# Mutations in an antibody Fv against EXOS-1

The target is exosome complex component CSL4 homolog (exos-1) from Caenorhabditis elegans.

Target sequence (residues unprefixed): MLAETLVAPGDKVLDAIGEYRMGKGLYEANRRIFASVAGFVNVYGFRDKSDNLVQVIEVRRSEDQLDNELLPFHGAIVTAKVMAVGLRFAKCDIISIGDKVYKKRFSALLPKKKLRPLEPELSEPFKNFVRPNDYILAKVCEDAEIKDKFVLSIAEDELGVVLCRGRFGEPMQKVDWNTVVSTRTGKTEPRKMAKVPQKCTLPTQSVA

Starting Fv (heavy chain H: and light chain L:, each numbered sequentially): VH: EVQLVQSGAEVKKPGESLKISCKASGYSFTSYWIGWVRQMPGKGLEWMGIIYPGDSETNYAGKFKDQVTISADKSISTAYLQWSSLKASDTAMYYCARFYDNYYGYFDLWGQGTLVTVSS VL: DIQMTQSPSSLSASVGDRVTITCRASQSISSYLNWYQQKPGKAPKLLIYAASSLQSGVPSRFSGSGSGTDFTFTISSLQPEDIATYYCQQEYSTPYTFGQGTKVEIK

This is the structural model for those sequences.
């Protein structure tokens, strides 16, 4: 299940496309993005031929779900929902692999040590990275120490939060790699956001 | 041997401060969480909060946040639960317990409890 | 916070009886549920973790099952030493809340 973000034709999905590639089931009007079909909002990622992570937002019909006999494989890029945050692990459900949405979610764990590359201990609270109900792009790890669960990583810059909501259920917008802002209140929250690789080279704007 | 030994029973008046202790022995103190669990007279168990002594990270249940302070001194392998101003409603048994947190989490080692009585 | 509701609050049974205690979570907690035994005047003791995994040294008459919101704890043949209060605890999301407890007595 893509989750609780079910839309009907004409529902607003995003205030702006941002750096996502627009996928199926969407259209743009008045610089806003709307569902063109009934279905579930999904964000997925894949690596293009140049090894850049491309992020796509779409609306999928429930009828296009993948058979759950095809397990998430190690190294795959998956979309997962953060279900709960514990002390050293976030409990997640794997929703999809690439553009293929599973009929039945797979349980997974996101260890605190997999939130950033090669850091043995993080001093920051888990909530500064992910929160319950966030949707993340993650990599399935080859960590064999967890035989009953998939293990996820968002340590790569291009992995992390792709969709999240504020305390009132409102969509949050990316400010930078570590911050989102409420579309309703203007207040910011920390997150580890998935960076979108820029294909179009703009002159570097000095951050001065 | 592996154990948690808590400080002795306390009798206090409302408004007084209190710091009770939980001394660990027989295992690596900095490698496990230590939690505090309240049990009011005749009532069930309540998860108060927890500390990771290795980096002092804490997590509190909302009803206890700002009501108590959980701390640890890793040089003497001791965790603490502290009140700045006790209330009669703080009368309870307080347990410390080691929390194992490796994919599944649970309290696998418990202190003997510290009875705190707050009365005028 | 996830609320954990145990049923019954107390029960009385004969030695040898099968005893069943239920625990319901206010939302799905997958299988992140623990069961503890607290004998009168003693600290709690872990019996079962991960809904169904028996802790080392715990007698095989104790078992647990369930997933999602509904969980069951069973003593297959009640013994005199099983007089205690039994607590479920979720460890899905902090705070790791306990159920209110089920007191088990011998008739």
């Amino acid at each position: 299940m893509l989750a609780e973000t079910l839309v009907a034709p004409g529902d607003k999905v995003l205030d702006a496309i941002g750096e996502y590639r627009m996928g199926k089931g969407l259209y743009e009007a008045n610089r806003r993005i709307f569902a063109s079909v009934a279905g579930f909002v999904n964000v997925y990622g894949f690596r293009d031929k140049s090894d850049n992570l491309v992020q796509v937002i779409e609306v999928r019909r429930s009828e296009d779900q993948l058979d759950n006999e095809l397990l998430p494989f190690h190294g795959a890029i998956v979309t997962a929902k953060v279900m709960a945050v514990g002390l050293r692990f976030a409990k997640c459900d794997i929703i999809s692999i690439g553009d293929k949405v599973y009929k039945k979610r797979f349980s997974a764990l996101l260890p605190k040590k997999k939130l950033r590359p090669l850091e043995p201990e993080l001093s920051e609270p888990f909530k500064n990275f992910v929160r319950p109900n966030d949707y993340i792009l993650a990599k399935v790890c080859e960590d064999a120490e967890i035989k009953d669960k998939f293990v996820l990583s968002i340590a790569e810059d291009e992995l992390g939060v792709v969709l999240c909501r504020g305390r009132f259920g409102e969509p949050m917008q990316k400010v930078d790699w570590n911050t989102v802002v409420s579309t309703r209140t203007g207040k910011t929250e920390p997150r580890k956001m998935a960076k979108v690789p820029q294909k179009c080279t703009l002159p570097t704007q000095s951050v001065a | 041997e592996v154990q948690l030994v808590q400080s002795g029973a306390e009798v206090k008046k409302p408004g007084e401060s209190l710091k009770i202790s939980c001394k660990a022995s027989g295992y690596s103190f900095t490698s496990y969480w230590i939690g505090w669990v309240r049990q009011m007279p005749g009532k069930g168990l309540e998860w108060m909060g927890i500390i990771y002594p290795g980096d002092s990270e804490t997590n509190y249940a909302g009803k206890f946040k700002d009501q108590v302070t959980i701390s640890a001194d890793k040089s003497i392998s001791t965790a603490y639960l502290q009140w700045s101003s006790l209330k009669a409603s703080d009368t309870a048994m307080y347990y410390c317990a080691r929390f194992y947190d490796n994919y599944y989490g649970y309290f696998d080692l418990w202190g003997q409890g510290t009875l705190v009585t707050v009365s005028s | 916070d996830i609320q954990m509701t145990q049923s019954p609050s107390s029960l009385s049974a004969s030695v040898g009886d099968r005893v069943t205690i239920t625990c319901r979570a206010s939302q799905s907690i997958s299988s992140y549920l623990n069961w503890y035994q607290q004998k009168p005047g003693k600290a709690p003791k872990l019996l079962i973790y991960a809904a169904s995994s028996l802790q080392s040294g715990v007698p095989s008459r104790f078992s647990g099952s369930g997933s999602g919101t509904d969980f069951t704890f069973t003593i297959s043949s009640l013994q005199p030493e099983d007089i205690a209060t039994y607590y479920c605890q979720q460890e899905y999301s902090t705070p790791y809340t306990f159920g209110q407890g089920t007191k088990v007595e011998i008739k």

All structures and binding effects described here are computed predictions rather than measurements.

## Design 1

Mutating H:glutamate 57 to aspartate, H:glycine 105 to serine and L:serine 93 to aspartate probably leaves the design behind the starting Fv in the prediction. The shorter H:Asp57 keeps the salt bridge to Arg88 but loses the one to Lys112, and H:Ser105 only grazes Lys91. The binder shifts, with H:Tyr103 trading Phe89 and Ile146 for Lys91 and Ser107.

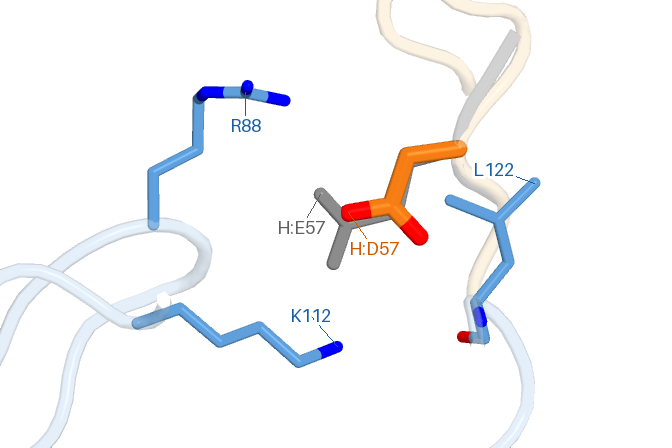
H:glutamate 57 to aspartate near Arg88, Lys112 and Leu122, with the superposed old side chain gray, the new one orange and target residues blue. The close-ups each come from a single predicted structure, whose polar contacts are dashed; the text counts only contacts that most of the models share.

## Design 2

With H:tryptophan 33 to methionine, H:tyrosine 52 to tryptophan and L:tyrosine 92 to tryptophan, the design comes out behind. The original aromatic rings together cover Ala84, Leu87, Arg88 and Lys91. The mutant cannot be placed reliably, so disrupted packing is only an inference.

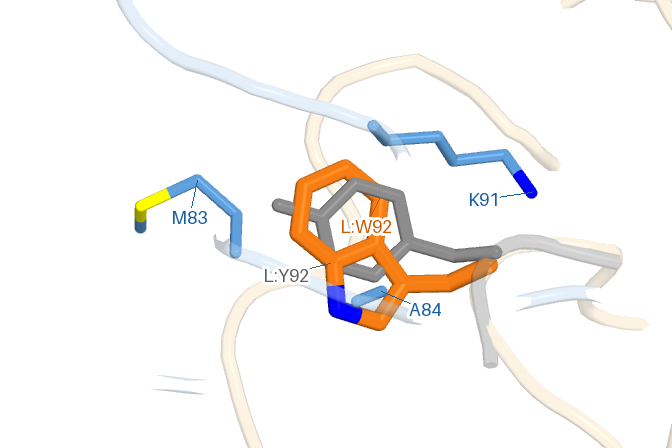
L:tyrosine 92 to tryptophan near Met83, Ala84 and Lys91.

## Design 3

H:glutamate 57 to aspartate, H:glycine 105 to serine and L:serine 93 to aspartate return alongside L:threonine 94 to tyrosine. This combination comes out ahead in the prediction and becomes the running best. In a shifted pose, H:Ser105 hydrogen-bonds to Lys91, L:Asp93 pairs with Lys127 and H:Asp57 adds Leu122. Only L:Tyr94, which lies against Leu87, distinguishes this from design 1, so here it may help the other residues reach their partners.

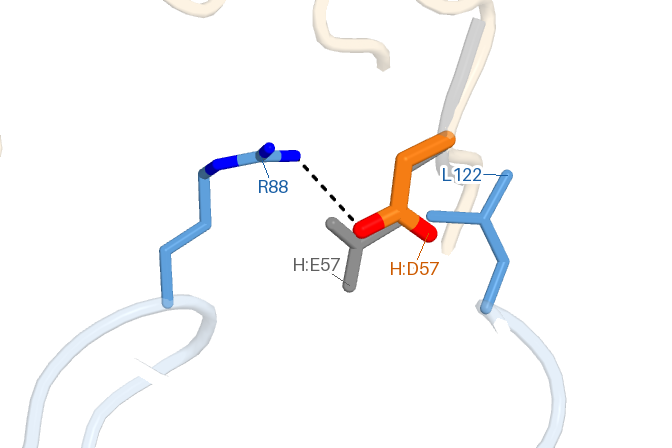
H:glutamate 57 to aspartate near Arg88 and Leu122.

## Design 4

This design combines H:tyrosine 52 to tryptophan, H:aspartate 55 to tryptophan, H:asparagine 102 to tyrosine and L:aspartate 93 to glutamine. It falls far behind. No dependable structure emerges, but removing the charges that pair with Arg88 and Lys127, and the amide that bonds to Asp148, plausibly contributes.

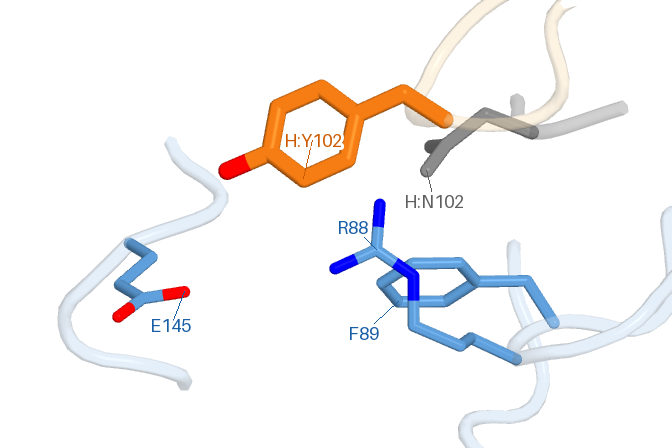
H:asparagine 102 to tyrosine near Arg88, Phe89 and Glu145.

## Design 5

Changing L:serine 30 to tyrosine and L:tyrosine 94 to threonine puts the design far behind in the prediction. Beforehand, L:Ser30 has no stable contact and L:Tyr94 rests on Leu87. The new pose is uncertain, so contacts cannot assign the loss to either mutation.

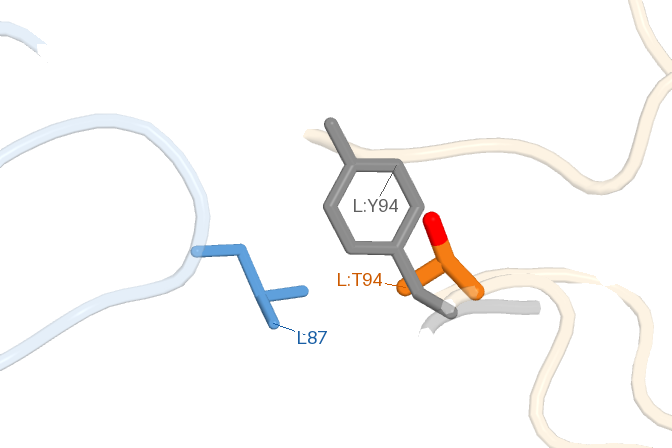
L:tyrosine 94 to threonine beside Leu87.

## Design 6

The mutations are H:leucine 109 to tyrosine, L:serine 28 to aspartate, L:aspartate 93 to glutamate and L:tyrosine 94 to threonine. The design comes out far ahead, and all four carry forward. Their own contacts do not explain this: the Lys127 salt bridge disappears, L:Thr94 merely brushes Leu87, and the others make no lasting contact. The benefit may be indirect, as H:Phe99 regains Leu87 and the H:Tyr103 backbone bonds to Lys91.

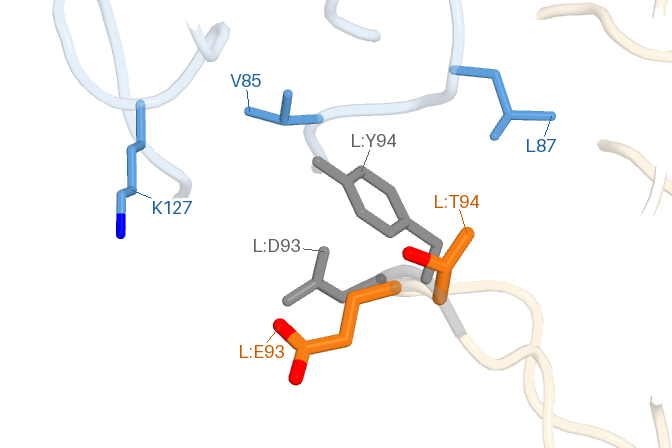
L:tyrosine 94 to threonine and L:aspartate 93 to glutamate near Val85, Leu87 and Lys127.

## Design 7

H:tyrosine 109 to leucine, L:glutamate 93 to aspartate and L:threonine 94 to tyrosine together land far behind the running best. L:Tyr94 spreads across Val85, Leu87 and Pro125 through Lys127, but L:Tyr32 and the H:Tyr103 backbone lose Lys91, and L:Tyr92 loses Ala84. The added loop contacts apparently cannot compensate. L:Asp28 remains, suggesting that it alone does not account for design 6.

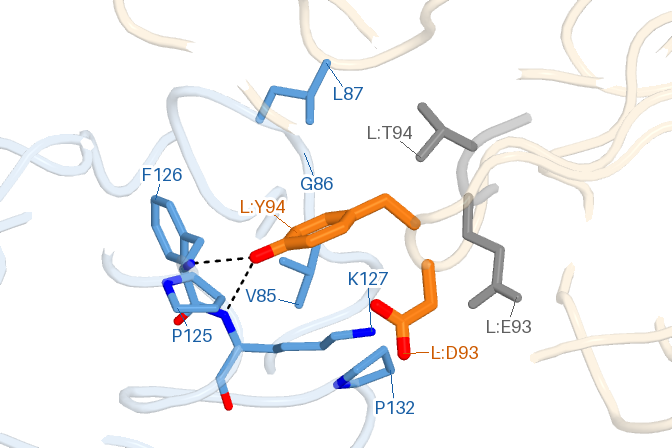
L:threonine 94 to tyrosine and L:glutamate 93 to aspartate near Leu87, Phe126, Lys127 and Pro132.

## Design 8

Mutating H:aspartate 101 to glutamate and H:tyrosine 104 to phenylalanine leaves the prediction about level, and neither is kept. The longer H:Glu101 reaches beyond Phe89 to hydrogen-bond with the Leu87 and Arg88 backbone. The H:Asn102 backbone loses its bond to Lys91, possibly offsetting this. Either ring at H:104 scarcely meets Lys91.

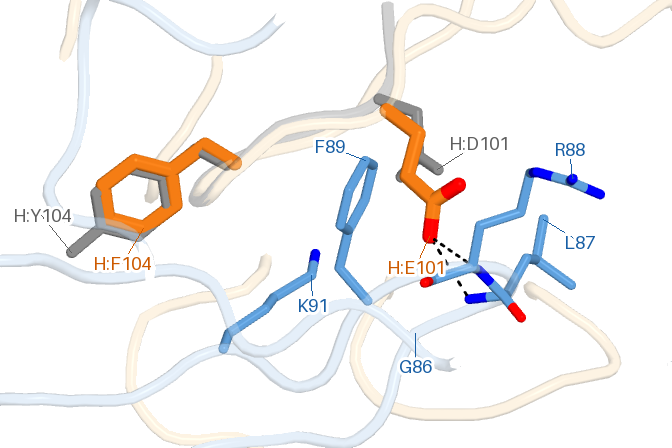
H:aspartate 101 to glutamate and H:tyrosine 104 to phenylalanine near Gly86 through Phe89 and Lys91.

## Design 9

With H:glycine 35 to asparagine, H:glycine 54 to arginine and H:asparagine 59 to arginine, the design comes out far behind. H:Arg54 approaches Arg88, while H:Arg59 keeps the Leu87 contact but nears Lys112, suggesting charge repulsion. H:Asn35 has no persistent target contact. The pose shifts, separating H:Phe99 from Leu87.

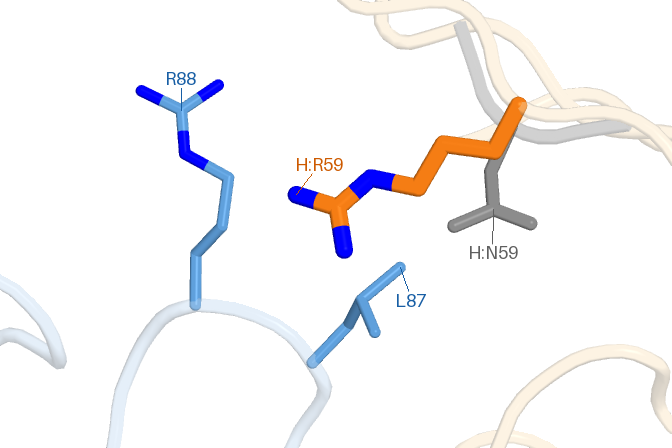
H:asparagine 59 to arginine near Leu87 and Arg88.

## Design 10

Pairing H:aspartate 101 to glutamate with L:glutamine 55 to glutamate brings the design slightly ahead in the prediction, making it the running best. H:Glu101 again bonds to the Leu87 and Arg88 backbone, while H:Asp57 loses its Arg88 salt bridge and H:Asn102 its Lys91 bond. L:Glu55 lacks a direct partner, though its charge may suit this basic site. Neither mutation is isolated.

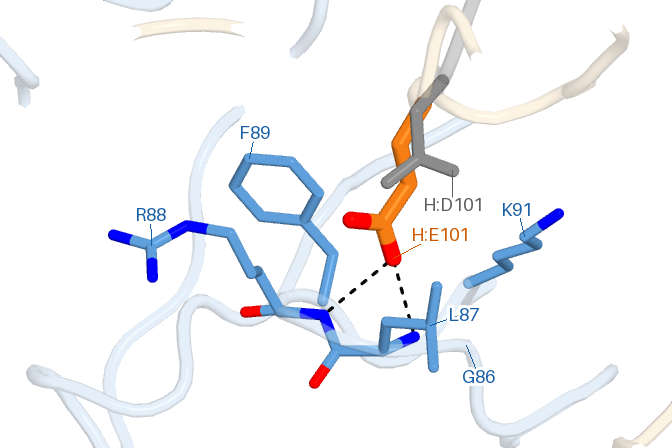
H:aspartate 101 to glutamate near Gly86 through Phe89 and Lys91.

## Design 11

H:tryptophan 33 to arginine plus H:tyrosine 52 to tryptophan comes out far behind. Both original rings contact Arg88, and H:Trp33 also covers Leu87. Repulsion from Arg88 or crowding could be responsible, but the modelled complex is too uncertain to tell.

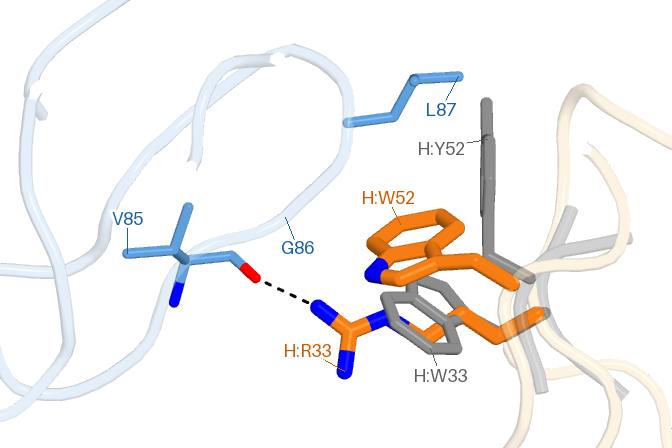
H:tyrosine 52 to tryptophan and H:tryptophan 33 to arginine near Val85, Gly86 and Leu87.

## Design 12

The single mutation H:tryptophan 33 to tyrosine finishes roughly even with the running best and is not retained. Tyrosine still lies against Leu87 and Arg88, although H:Asn59 loses Leu87. A smaller aromatic ring seems sufficient here.

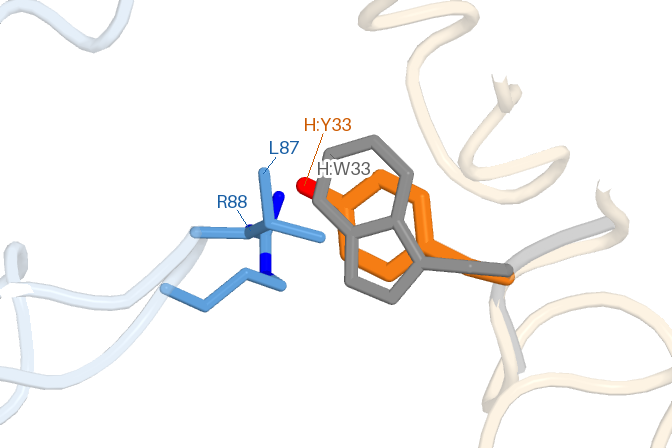
H:tryptophan 33 to tyrosine beside Leu87 and Arg88.

## Design 13

Changing H:glutamate 101 to aspartate, L:serine 53 to tyrosine and L:glutamate 91 to serine leaves the design behind in the prediction. L:Ser91 cannot keep the salt bridge to Lys91. H:Asp101 takes over that pairing but lacks the bonds to the Leu87 and Arg88 backbone, and either loss could matter. L:Tyr53 finds no stable partner.

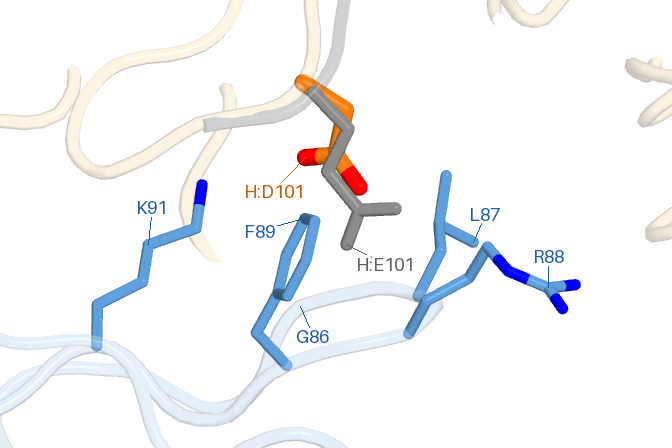
H:glutamate 101 to aspartate near Gly86 through Phe89 and Lys91.

## Design 14

With L:glutamate 55 to glutamine and L:tyrosine 96 to phenylalanine, the design slips slightly behind. L:Phe96 preserves the Leu87 packing and L:55 remains unengaged. The contacts therefore do not reveal whether the missing charge or the missing hydroxyl matters.

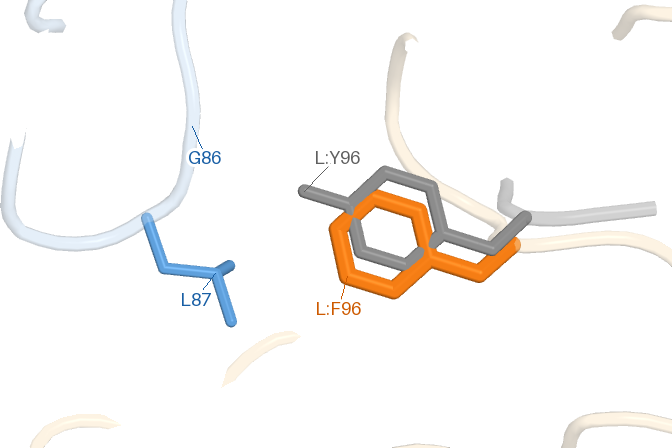
L:tyrosine 96 to phenylalanine near Gly86 and Leu87.

## Overall best and target preferences

Design 10 is the overall best, far ahead of the starting Fv in the prediction: VH: EVQLVQSGAEVKKPGESLKISCKASGYSFTSYWIGWVRQMPGKGLEWMGIIYPGDSDTNYAGKFKDQVTISADKSISTAYLQWSSLKASDTAMYYCARFYENYYSYFDYWGQGTLVTVSS VL: DIQMTQSPSSLSASVGDRVTITCRASQDISSYLNWYQQKPGKAPKLLIYAASSLESGVPSRFSGSGSGTDFTFTISSLQPEDIATYYCQQEYETPYTFGQGTKVEIK

It carries H:Asp57, H:Glu101, H:Ser105, H:Tyr109, L:Asp28, L:Glu55 and L:Glu93, and its interface is modelled with confidence.

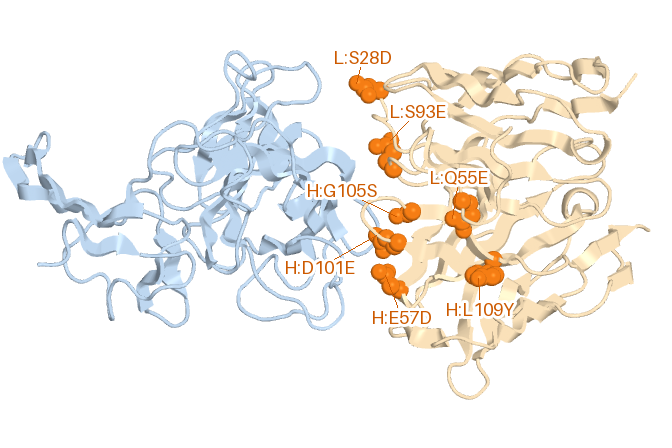
The final complex, with the target pale blue, the binder pale orange and side chains that differ from the start as orange spheres.

The predictions favor a binder built around Leu87, Arg88 and Lys91. Leu87 suits a largely hydrophobic pocket formed by H:Trp33 (or tyrosine), H:Ile50, H:Phe99 and L:Tyr96. Arg88 takes aromatic packing from H:Trp33 and H:Tyr52 and an acidic partner in H:Asp55, while H:Glu101 is long enough to reach its backbone. Lys91 suits an acid at L:91, a small polar group at H:105, and the rings of H:Tyr103 and L:Tyr32.

The predictions disfavor combinations that place arginine near Arg88 or Lys112, or that remove the acids at H:55 or L:91. Every design with tryptophan at H:52 falls behind, though always alongside other mutations. The choice between threonine and tyrosine at L:94 appears to depend on the surrounding sequence, and extra contacts near Lys127 are not favored when they come at the expense of those around Lys91.